# Side-chain swaps in a nanobody against a DinB-like protein

The target was a DinB-like domain-containing protein from Sediminicola luteus.

Target sequence: MNFVENEAMDQLQLLQDLEKRTRFALERAKYYASLSEERLTTRPTEGQWNVLECVAHLNQYCGFYHPQLDKQLRNASGGNGTFTSGWLGNYMVKAVSPGADKKKMKTFKKTAPIGQDLDVSVIEVFIQHQNDFLDLLALAHDHNLQPKKIKTMMPLVKLRLGDALRVQAYHNHRHIEQADQVLANLGT

Starting nanobody, numbered sequentially along the chain: QVQLVESGGGSVQAGGSLRLSCAASGNTFIINAMGWFRQGPGKEREGVASIYLFTDSTYYTDSVKGRFTISQDNAKNTIYLQMNSLKPEDTAMYFCAGAVGLLRGGLSASDYNYWGRGTQVTVSS

The two are predicted to dock like this:
Amino acid sequence: MNFVENEAMDQLQLLQDLEKRTRFALERAKYYASLSEERLTTRPTEGQWNVLECVAHLNQYCGFYHPQLDKQLRNASGGNGTFTSGWLGNYMVKAVSPGADKKKMKTFKKTAPIGQDLDVSVIEVFIQHQNDFLDLLALAHDHNLQPKKIKTMMPLVKLRLGDALRVQAYHNHRHIEQADQVLANLGT
Amino acid sequence: QVQLVESGGGSVQAGGSLRLSCAASGNTFIINAMGWFRQGPGKEREGVASIYLFTDSTYYTDSVKGRFTISQDNAKNTIYLQMNSLKPEDTAMYFCAGAVGLLRGGLSASDYNYWGRGTQVTVSS
């Protein structure tokens, strides 16, 4: 499938795309916050996540990646307007993108909060995380995104700053689409 | 919601040590970071130390670097502040705090959403 292939990207265009995906997730989260608790907690089928569980899953990744991105972006040198992705970054983006289906929903260190008594505060937290991520994307505009400094859940495996930004935005988008599908399956 | 309960405060002689604990309960998985703040008599509340719970990244105010260590026990939803080489100027009410989002600078009280009631630390000369 993949060989070692680096994709050079216009950095402004990349970050604008990630900002657009993030604003979409933010808009959907605001909509979810307006829904009844019944709609947010109902599962379409046994073993499928409800809306709150999709969002809670995303909050775990935000908690893991956002502090690292903040630290490393503030320490990064100035950029030159391009970003070249790594093979691992491209692999992970593809694996977490909308349409890439995999049923492994475990968190990296803790049991996922699936099946726990979640409430709307999960959505409010996610909204905060998306606003924080928009700030990180804004910070990224003027910085070199090449440094391979972002730890992943796999020991000793790191991502480039730009690839971690991509993974986060695409992963958020994937599970927001999943949450929207849950709501569609419940009807109006 | 999230409840934060501090313990471990008390009185010690200068040069002594204390270990503070803060146990979080309730909806704790939403908390991204926790920290310790203090308020001395007639002073503003100031940040002392903070930690991101997922990465163990820490921040310290300059006056405690090398003397205080923040740490966590994820299984117990608890953070600690080991305070060594205590000085009379460390005398304060110490508060545990929890944050949902990013810490802008690590030690700004405005970044924290949840607060404990505090525990008194008194250091005599």
């Amino acid at each position: 499938m993949n060989f070692v292939e680096n994709e050079a990207m216009d950095q402004l265009q990349l970050l604008q795309d990630l900002e657009k995906r993030t604003r979409f997730a933010l808009e959907r989260a605001k909509y979810y916050a307006s829904l009844s608790e019944e709609r947010l907690t109902t599962r379409p089928t046994e073993g499928q996540w409800n809306v709150l569980e999709c969002v809670a899953h995303l909050n775990q990744y935000c908690g893991f990646y956002h502090p690292q991105l903040d630290k490393q972006l503030r320490n990064a040198s100035g950029g030159n307007g391009t970003f070249t992705s790594g093979w691992l970054g491209n692999y992970m983006v593809k694996a977490v993108s909308p349409g890439a289906d995999k049923k492994k929903m475990k968190t990296f260190k803790k049991t996922a909060p699936i099946g726990q008594d979640l409430d709307v505060s999960v959505i409010e937290v996610f909204i905060q995380h998306q606003n924080d991520f928009l700030d990180l994307l804004a910070l990224a505009h003027d910085h070199n995104l090449q440094p391979k400094k972002i730890k992943t859940m796999m020991p000793l495996v790191k991502l480039r700053l730009g690839d971690a930004l991509r993974v986060q935005a695409y992963h958020n988008h994937r599970h927001i689409e999943q949450a929207d599908q849950v709501l569609a399956n419940l009807g109006t | 919601q999230v409840q934060l309960v501090e313990s471990g405060g008390g009185s010690v002689q200068a040069g002594g040590s204390l270990r503070l604990s803060c146990a979080a309960s309730g909806n704790t998985f939403i908390i991204n970071a926790m920290g310790w703040f203090r308020q001395g008599p007639g002073k503003e509340r100031e940040g002392v130390a903070s930690i991101y719970l997922f990465t163990d990244s820490t921040y310290y105010t300059d006056s405690v670097k090398g003397r205080f260590t923040i740490s966590q026990d994820n299984a117990k939803n608890t953070i600690y502040l080991q305070m060594n080489s205590l000085k009379p100027e460390d005398t304060a009410m110490y508060f545990c705090a929890g944050a949902v989002g990013l810490l802008r600078g690590g030690l700004s009280a405005s970044d924290y959403n949840y607060w404990g009631r505090g525990t008194q630390v008194t250091v005599s000369s």

All structures and binding outcomes here were predicted computationally, and none was measured.

## 1. F29W and L102E

This mutant changed F to W at position 29 (CDR1) and L to E at position 102 (CDR3). F29 had rested on target P113, L118 and V122. L102 had lain against target H66, P67, D132 and L136, with a backbone hydrogen bond to D132.

The pair was flagged for a large predicted affinity loss and dropped. No reliable binding pose emerged. Extra bulk at 29 or a carboxylate beside target D132 could have been responsible.

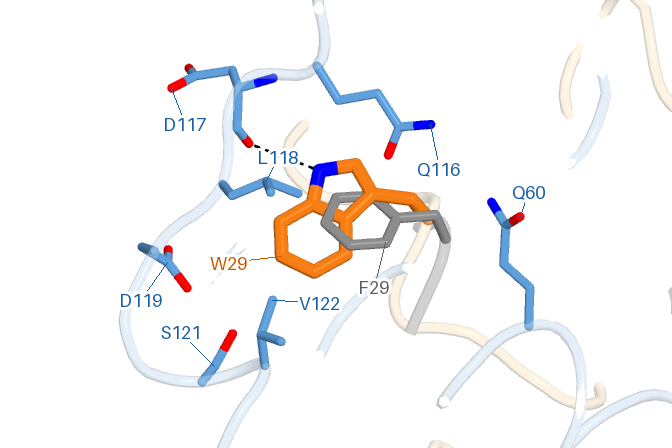
F29W near target Q116, L118 and V122, with the old side chain gray, the new one orange and target residues blue. The close-ups each come from a single predicted structure, whose polar contacts are dashed; only those that persist from model to model count as bonds in the text.

## 2. F54Y and D111S

The swaps were F to Y at position 54 (CDR2) and D to S at position 111 (CDR3). F54 had touched target G63, F64 and F108, while D111 had no consistent contact.

With both introduced, the predicted verdict was improvement, and this mutant became the current lead. Y54 met target Q60, G63 and F64, and S111 made no lasting contact. Binder F29 gained target A56, and binder L103 gained D70, suggesting a shifted fit that could not be credited to either swap alone.

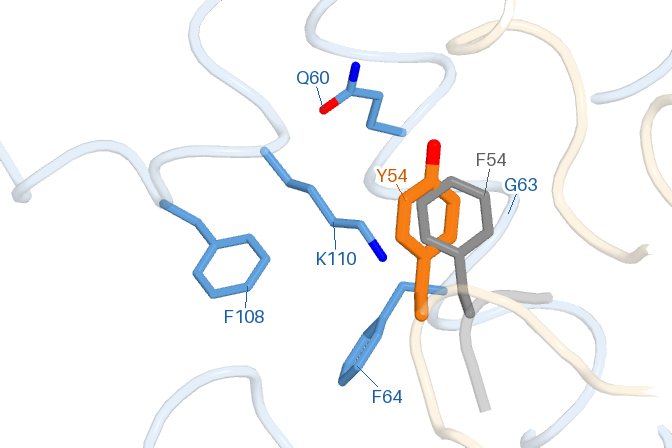
F54Y beside target Q60, G63, F64 and F108.

## 3. L102V

This mutant changed L to V at position 102, which in the current lead only grazed target P67.

The swap worsened predicted binding greatly and was discarded. The complex could not be modelled with confidence. So faint a contact did not explain this, although β-branched valine may have disturbed the shape of CDR3.

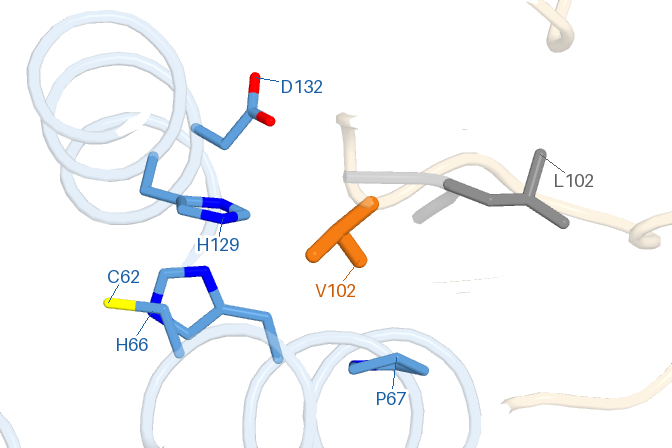
L102V near target H66, P67 and D132.

## 4. Y54M and G101N

The swaps were Y to M at position 54 and G to N at position 101 (CDR3). Y54 had contacted target Q60, G63 and F64, and G101 had brushed Q128, H129 and D132.

The pair was flagged for a predicted affinity gain and became the current lead. M54 nestled among target F64, K110 and M153, while N101 lay against H129 and hydrogen-bonded to D132. In CDR1, N27 gained a hydrogen bond to the target D117 backbone, and F29 gained contact with T111 and a backbone hydrogen bond to Q60. Flexible packing at 54 and an amide replacing bare glycine may both have helped.

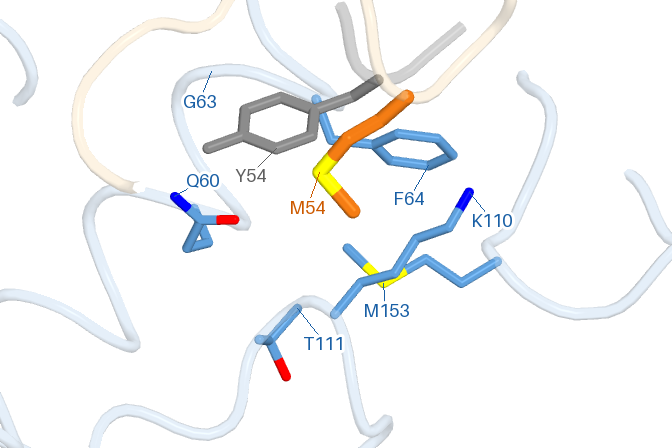
Y54M among target F64, K110 and M153.

## 5. F29Y and T55S

This mutant changed F to Y at position 29 and T to S at position 55 (CDR2). F29 had sat among target A56, Q60, T111, A112, P113 and Q116, and T55 against F64 and Q68.

With both introduced, the modelled verdict was impairment, and neither was kept. Y29 moved to target L118 and V122, hydrogen-bonding to the D117 and D119 backbones. S55 retained only F64, and binder N32 lost target G63. Either the displaced ring or the missing threonine methyl could have mattered.

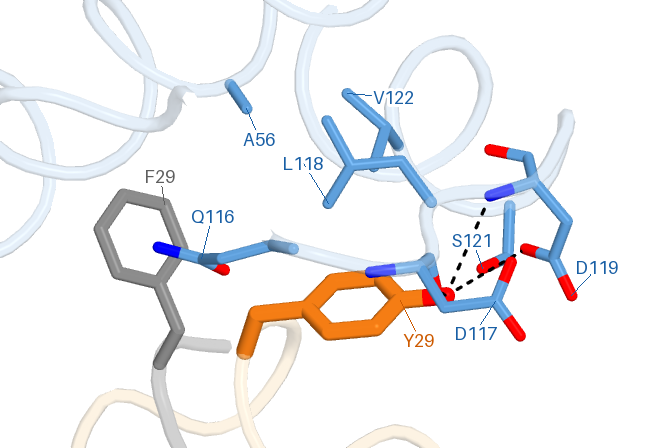
F29Y near target D117, L118, D119 and V122.

## 6. N27K

The swap was N to K at position 27, where the amide had hydrogen-bonded to the target D117 backbone.

It made predicted binding far worse and was rejected. K27 lay along target D117 and formed a salt bridge with D119, but binder F29 left target A56, Q60 and T111 for L118. The new charge pair apparently could not offset unseating that ring.

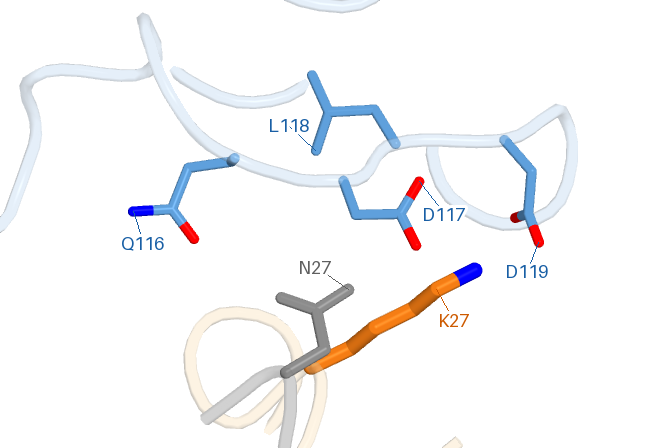
N27K beside target D117 and D119.

## 7. R104K

This mutant changed R to K at position 104 (CDR3). R104 had formed a salt bridge with target D70 and leaned on R74 despite their like charges.

The swap was flagged for a large predicted affinity loss, so arginine stayed. No trustworthy pose was obtained. Charge alone seemed insufficient, perhaps because the flat guanidinium can pair with a carboxylate while stacking on another arginine.

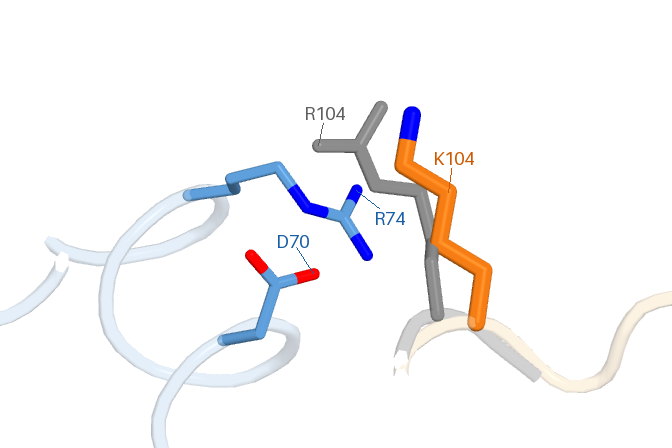
R104K near target D70 and R74.

## 8. N27Y

The swap was N to Y at position 27, replacing the amide bonded to the target D117 backbone.

With tyrosine introduced, the predicted verdict was severe impairment, and the lead was unchanged. Y27 touched target D117 and D119 and hydrogen-bonded to D119, while binder F29 lost target T111, A112 and P113. As with lysine, a larger residue seemed to pull its neighbour out of place.

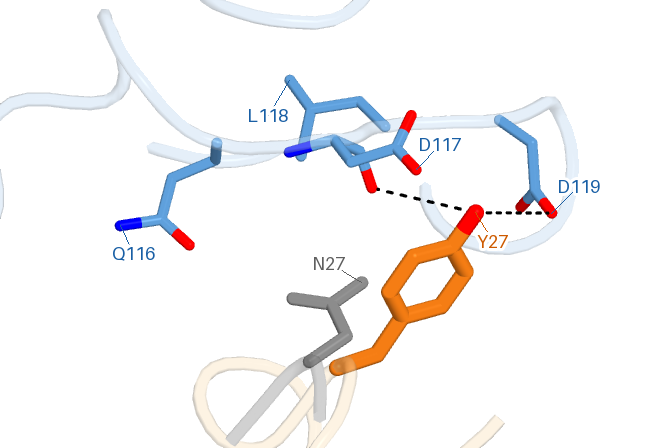
N27Y beside target D117 and D119.

## 9. S57D

This mutant changed S to D at position 57 (CDR2), which had made only marginal contact with target K151.

The swap improved predicted binding and entered the current lead. D57 formed a salt bridge with target K151. The gain probably came from pairing a nearby charge while leaving the other contacts in place.

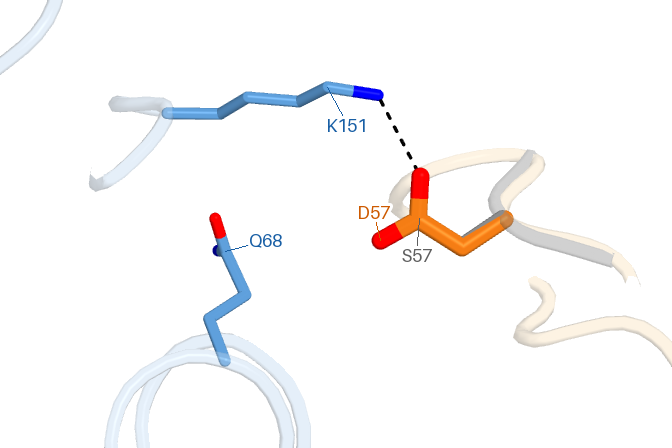
S57D near target Q68 and K151.

## 10. F29Y

The swap was F to Y at position 29, this time alone. F29 had touched target A56, Q60, T111, A112, P113, Q116 and L118.

It was flagged as making little difference to predicted affinity and was not adopted. Y29 kept most of those contacts, with hydrogen bonds from its backbone to target Q60 and to the target T111 backbone. The site apparently tolerated a hydroxyl. This cast suspicion on T55S in mutant 5, though the lead had since changed.

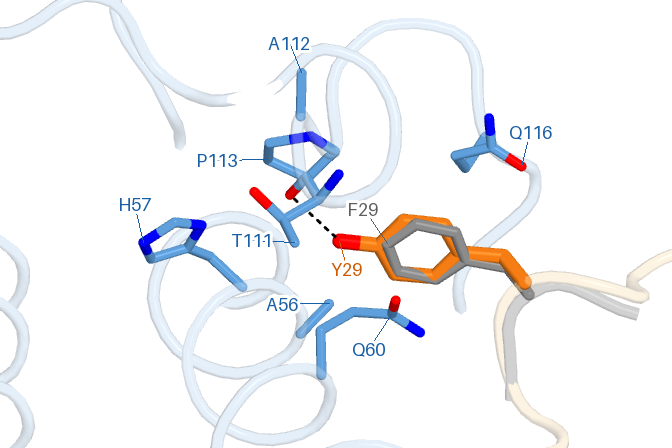
F29Y among target A56, Q60, T111 and P113.

## 11. M54F

This mutant changed M to F at position 54, restoring the starting residue. M54 had contacted target F64, K110 and M153.

With the ring back, the computed verdict was impairment, so methionine stayed. F54 touched only target Q60 and F64, and binder F29 lost target T111 and A112. A flexible chain probably reached K110 and M153 more readily than a rigid ring.

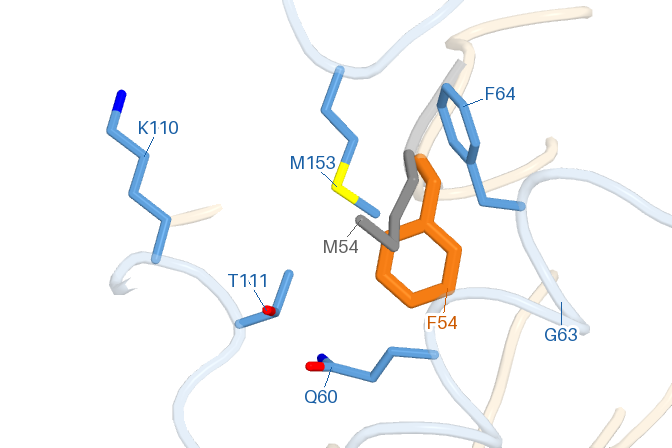
M54F near target Q60, F64, K110 and M153.

## 12. N27Y

The swap of N to Y at position 27 was repeated in the lead carrying D57, where N27 still bonded to the target D117 backbone.

It worsened predicted binding and was set aside. Y27 contacted target L118 and D119, hydrogen-bonding to the latter. Binder F29 traded target A56, Q60 and T111 for V122, again suggesting that bulk at 27 dislodged it.

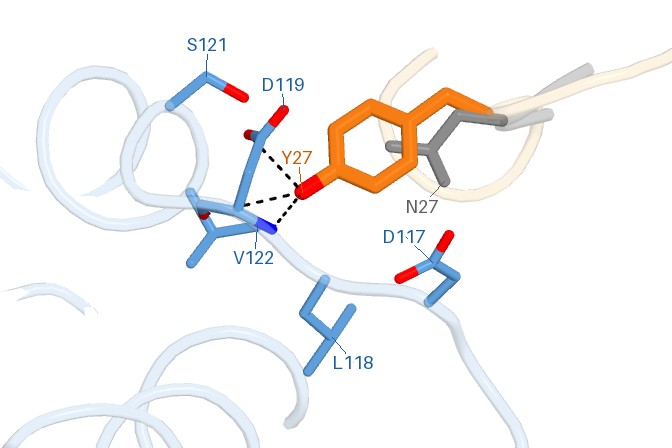
N27Y beside target D117, L118 and D119.

## 13. F29V

This mutant changed F to V at position 29, removing the ring lodged between target A56 and Q60 and the T111–L118 stretch.

The swap was flagged for a predicted affinity loss and was not kept. V29 only skimmed target Q60 and Q116, and was presumably too short to fill the site.

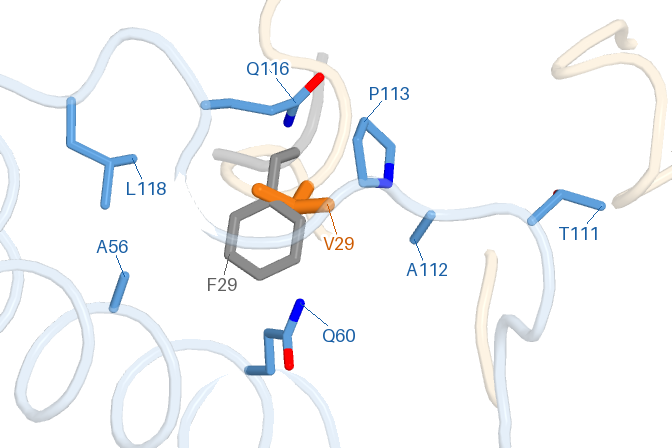
F29V near target Q60, P113 and Q116.

## 14. Y52F

The swap was Y to F at position 52 (CDR2), whose ring had rested on target P67.

With phenylalanine introduced, the predicted verdict was essentially no change, and the lead retained tyrosine. F52 still met target P67, and binder N101 gained a hydrogen bond to target H129. The hydroxyl appeared dispensable for this ring-on-proline contact.

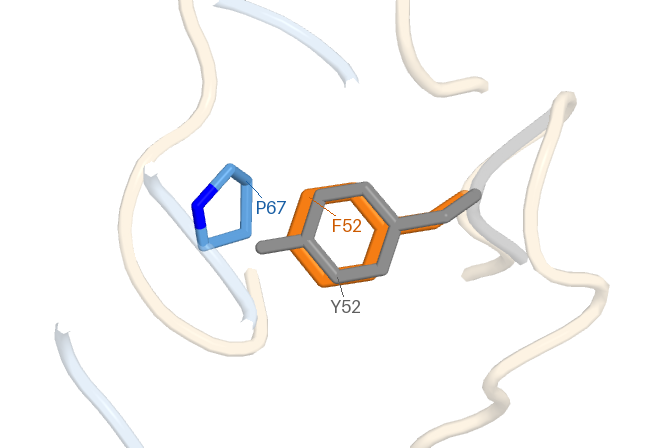
Y52F against target P67.

## 15. L107V

This mutant changed L to V at position 107 (CDR3), which had no persistent contact with the target.

The swap improved predicted binding and joined the current lead. V107 also stayed clear of the target, so contacts did not explain the gain. An indirect effect on loop shape was possible.

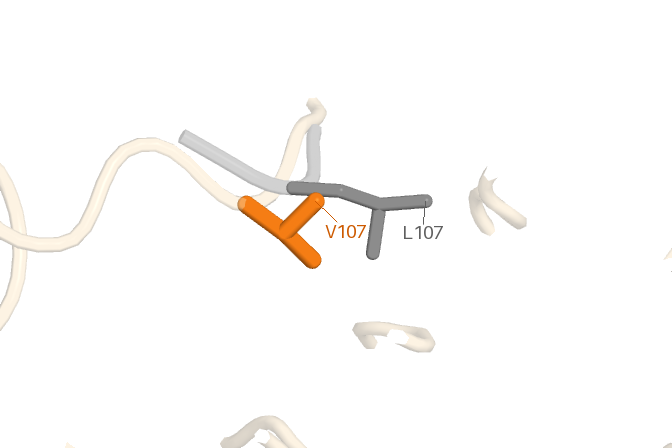
L107V, with no target residue close enough to be drawn.

## 16. L103I

The swap was L to I at position 103 (CDR3), which had fitted against target H66, D70 and D132.

It was flagged for a predicted affinity loss, and leucine stayed. I103 kept target H66 and D132 but lost D70. Branching nearer the backbone probably gave a poorer fit at the same volume.

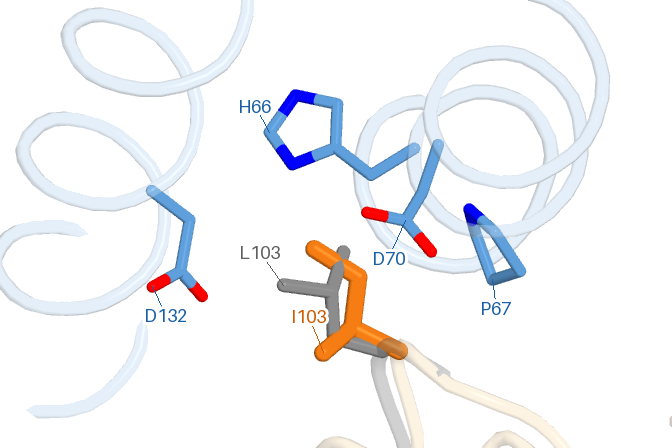
L103I among target H66, D70 and D132.

## 17. F29M and L103N

This mutant changed F to M at position 29 and L to N at position 103. F29 had touched target A56, Q60, T111–P113 and Q116, and L103 had touched H66, D70 and D132.

With both introduced, the predicted verdict was severe impairment, and the pair was dropped. M29 lost target T111, A112 and the backbone bond to Q60. N103 exchanged its packing for a hydrogen bond to D132, and binder N101 lost its bond to target Q128. Reduced packing at either position could have contributed.

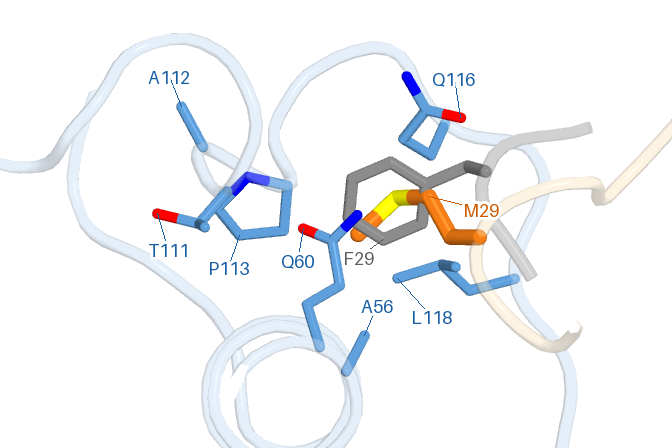
F29M among target A56, Q60, P113 and Q116.

## What the predictions favored

Mutant 15 was the best design overall, with far better predicted binding than the start and a confidently modelled interface. It carried F54M, S57D, G101N, L107V and D111S.

Final sequence: QVQLVESGGGSVQAGGSLRLSCAASGNTFIINAMGWFRQGPGKEREGVASIYLMTDDTYYTDSVKGRFTISQDNAKNTIYLQMNSLKPEDTAMYFCAGAVNLLRGGVSASSYNYWGRGTQVTVSS

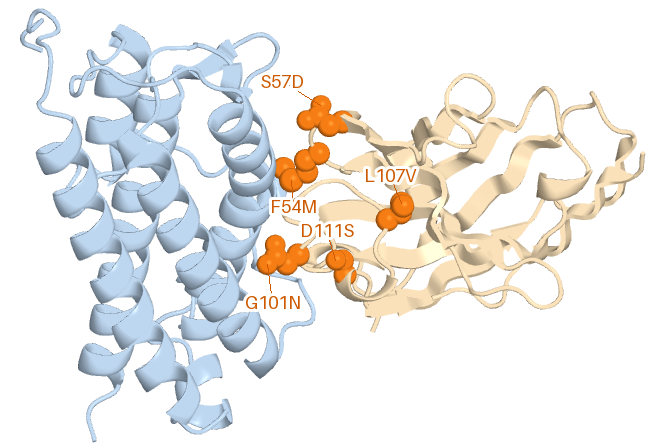
The final complex, with the target pale blue, the binder pale orange and side chains that differ from the start as orange spheres.

In CDR1, the predictions favored a phenylalanine-sized ring at 29, seated among target A56, Q60, T111–P113 and Q116. Beside it, compact N27 bonded to the target D117 backbone, while N32 engaged G63.

In CDR2, they favored flexible methionine at 54 against target F64, K110 and M153, and an acid at 57 facing K151. Either ring tested at 52 suited target P67, and T55 supported the contact with F64 and Q68.

In CDR3, they favored leucine at 103 against target H66, D70 and D132, and arginine at 104 paired with D70. N101 bonded to target Q128 and D132, though it was never tested alone, and V100 rested on V125. L102 and V107 were preferred for reasons the contacts did not reveal.

The swaps to avoid, by these predictions, were larger residues at 27, valine at 29, a return to phenylalanine at 54, and even conservative substitutions at 102–104. New polar contacts did not compensate when the ring at 29 was displaced.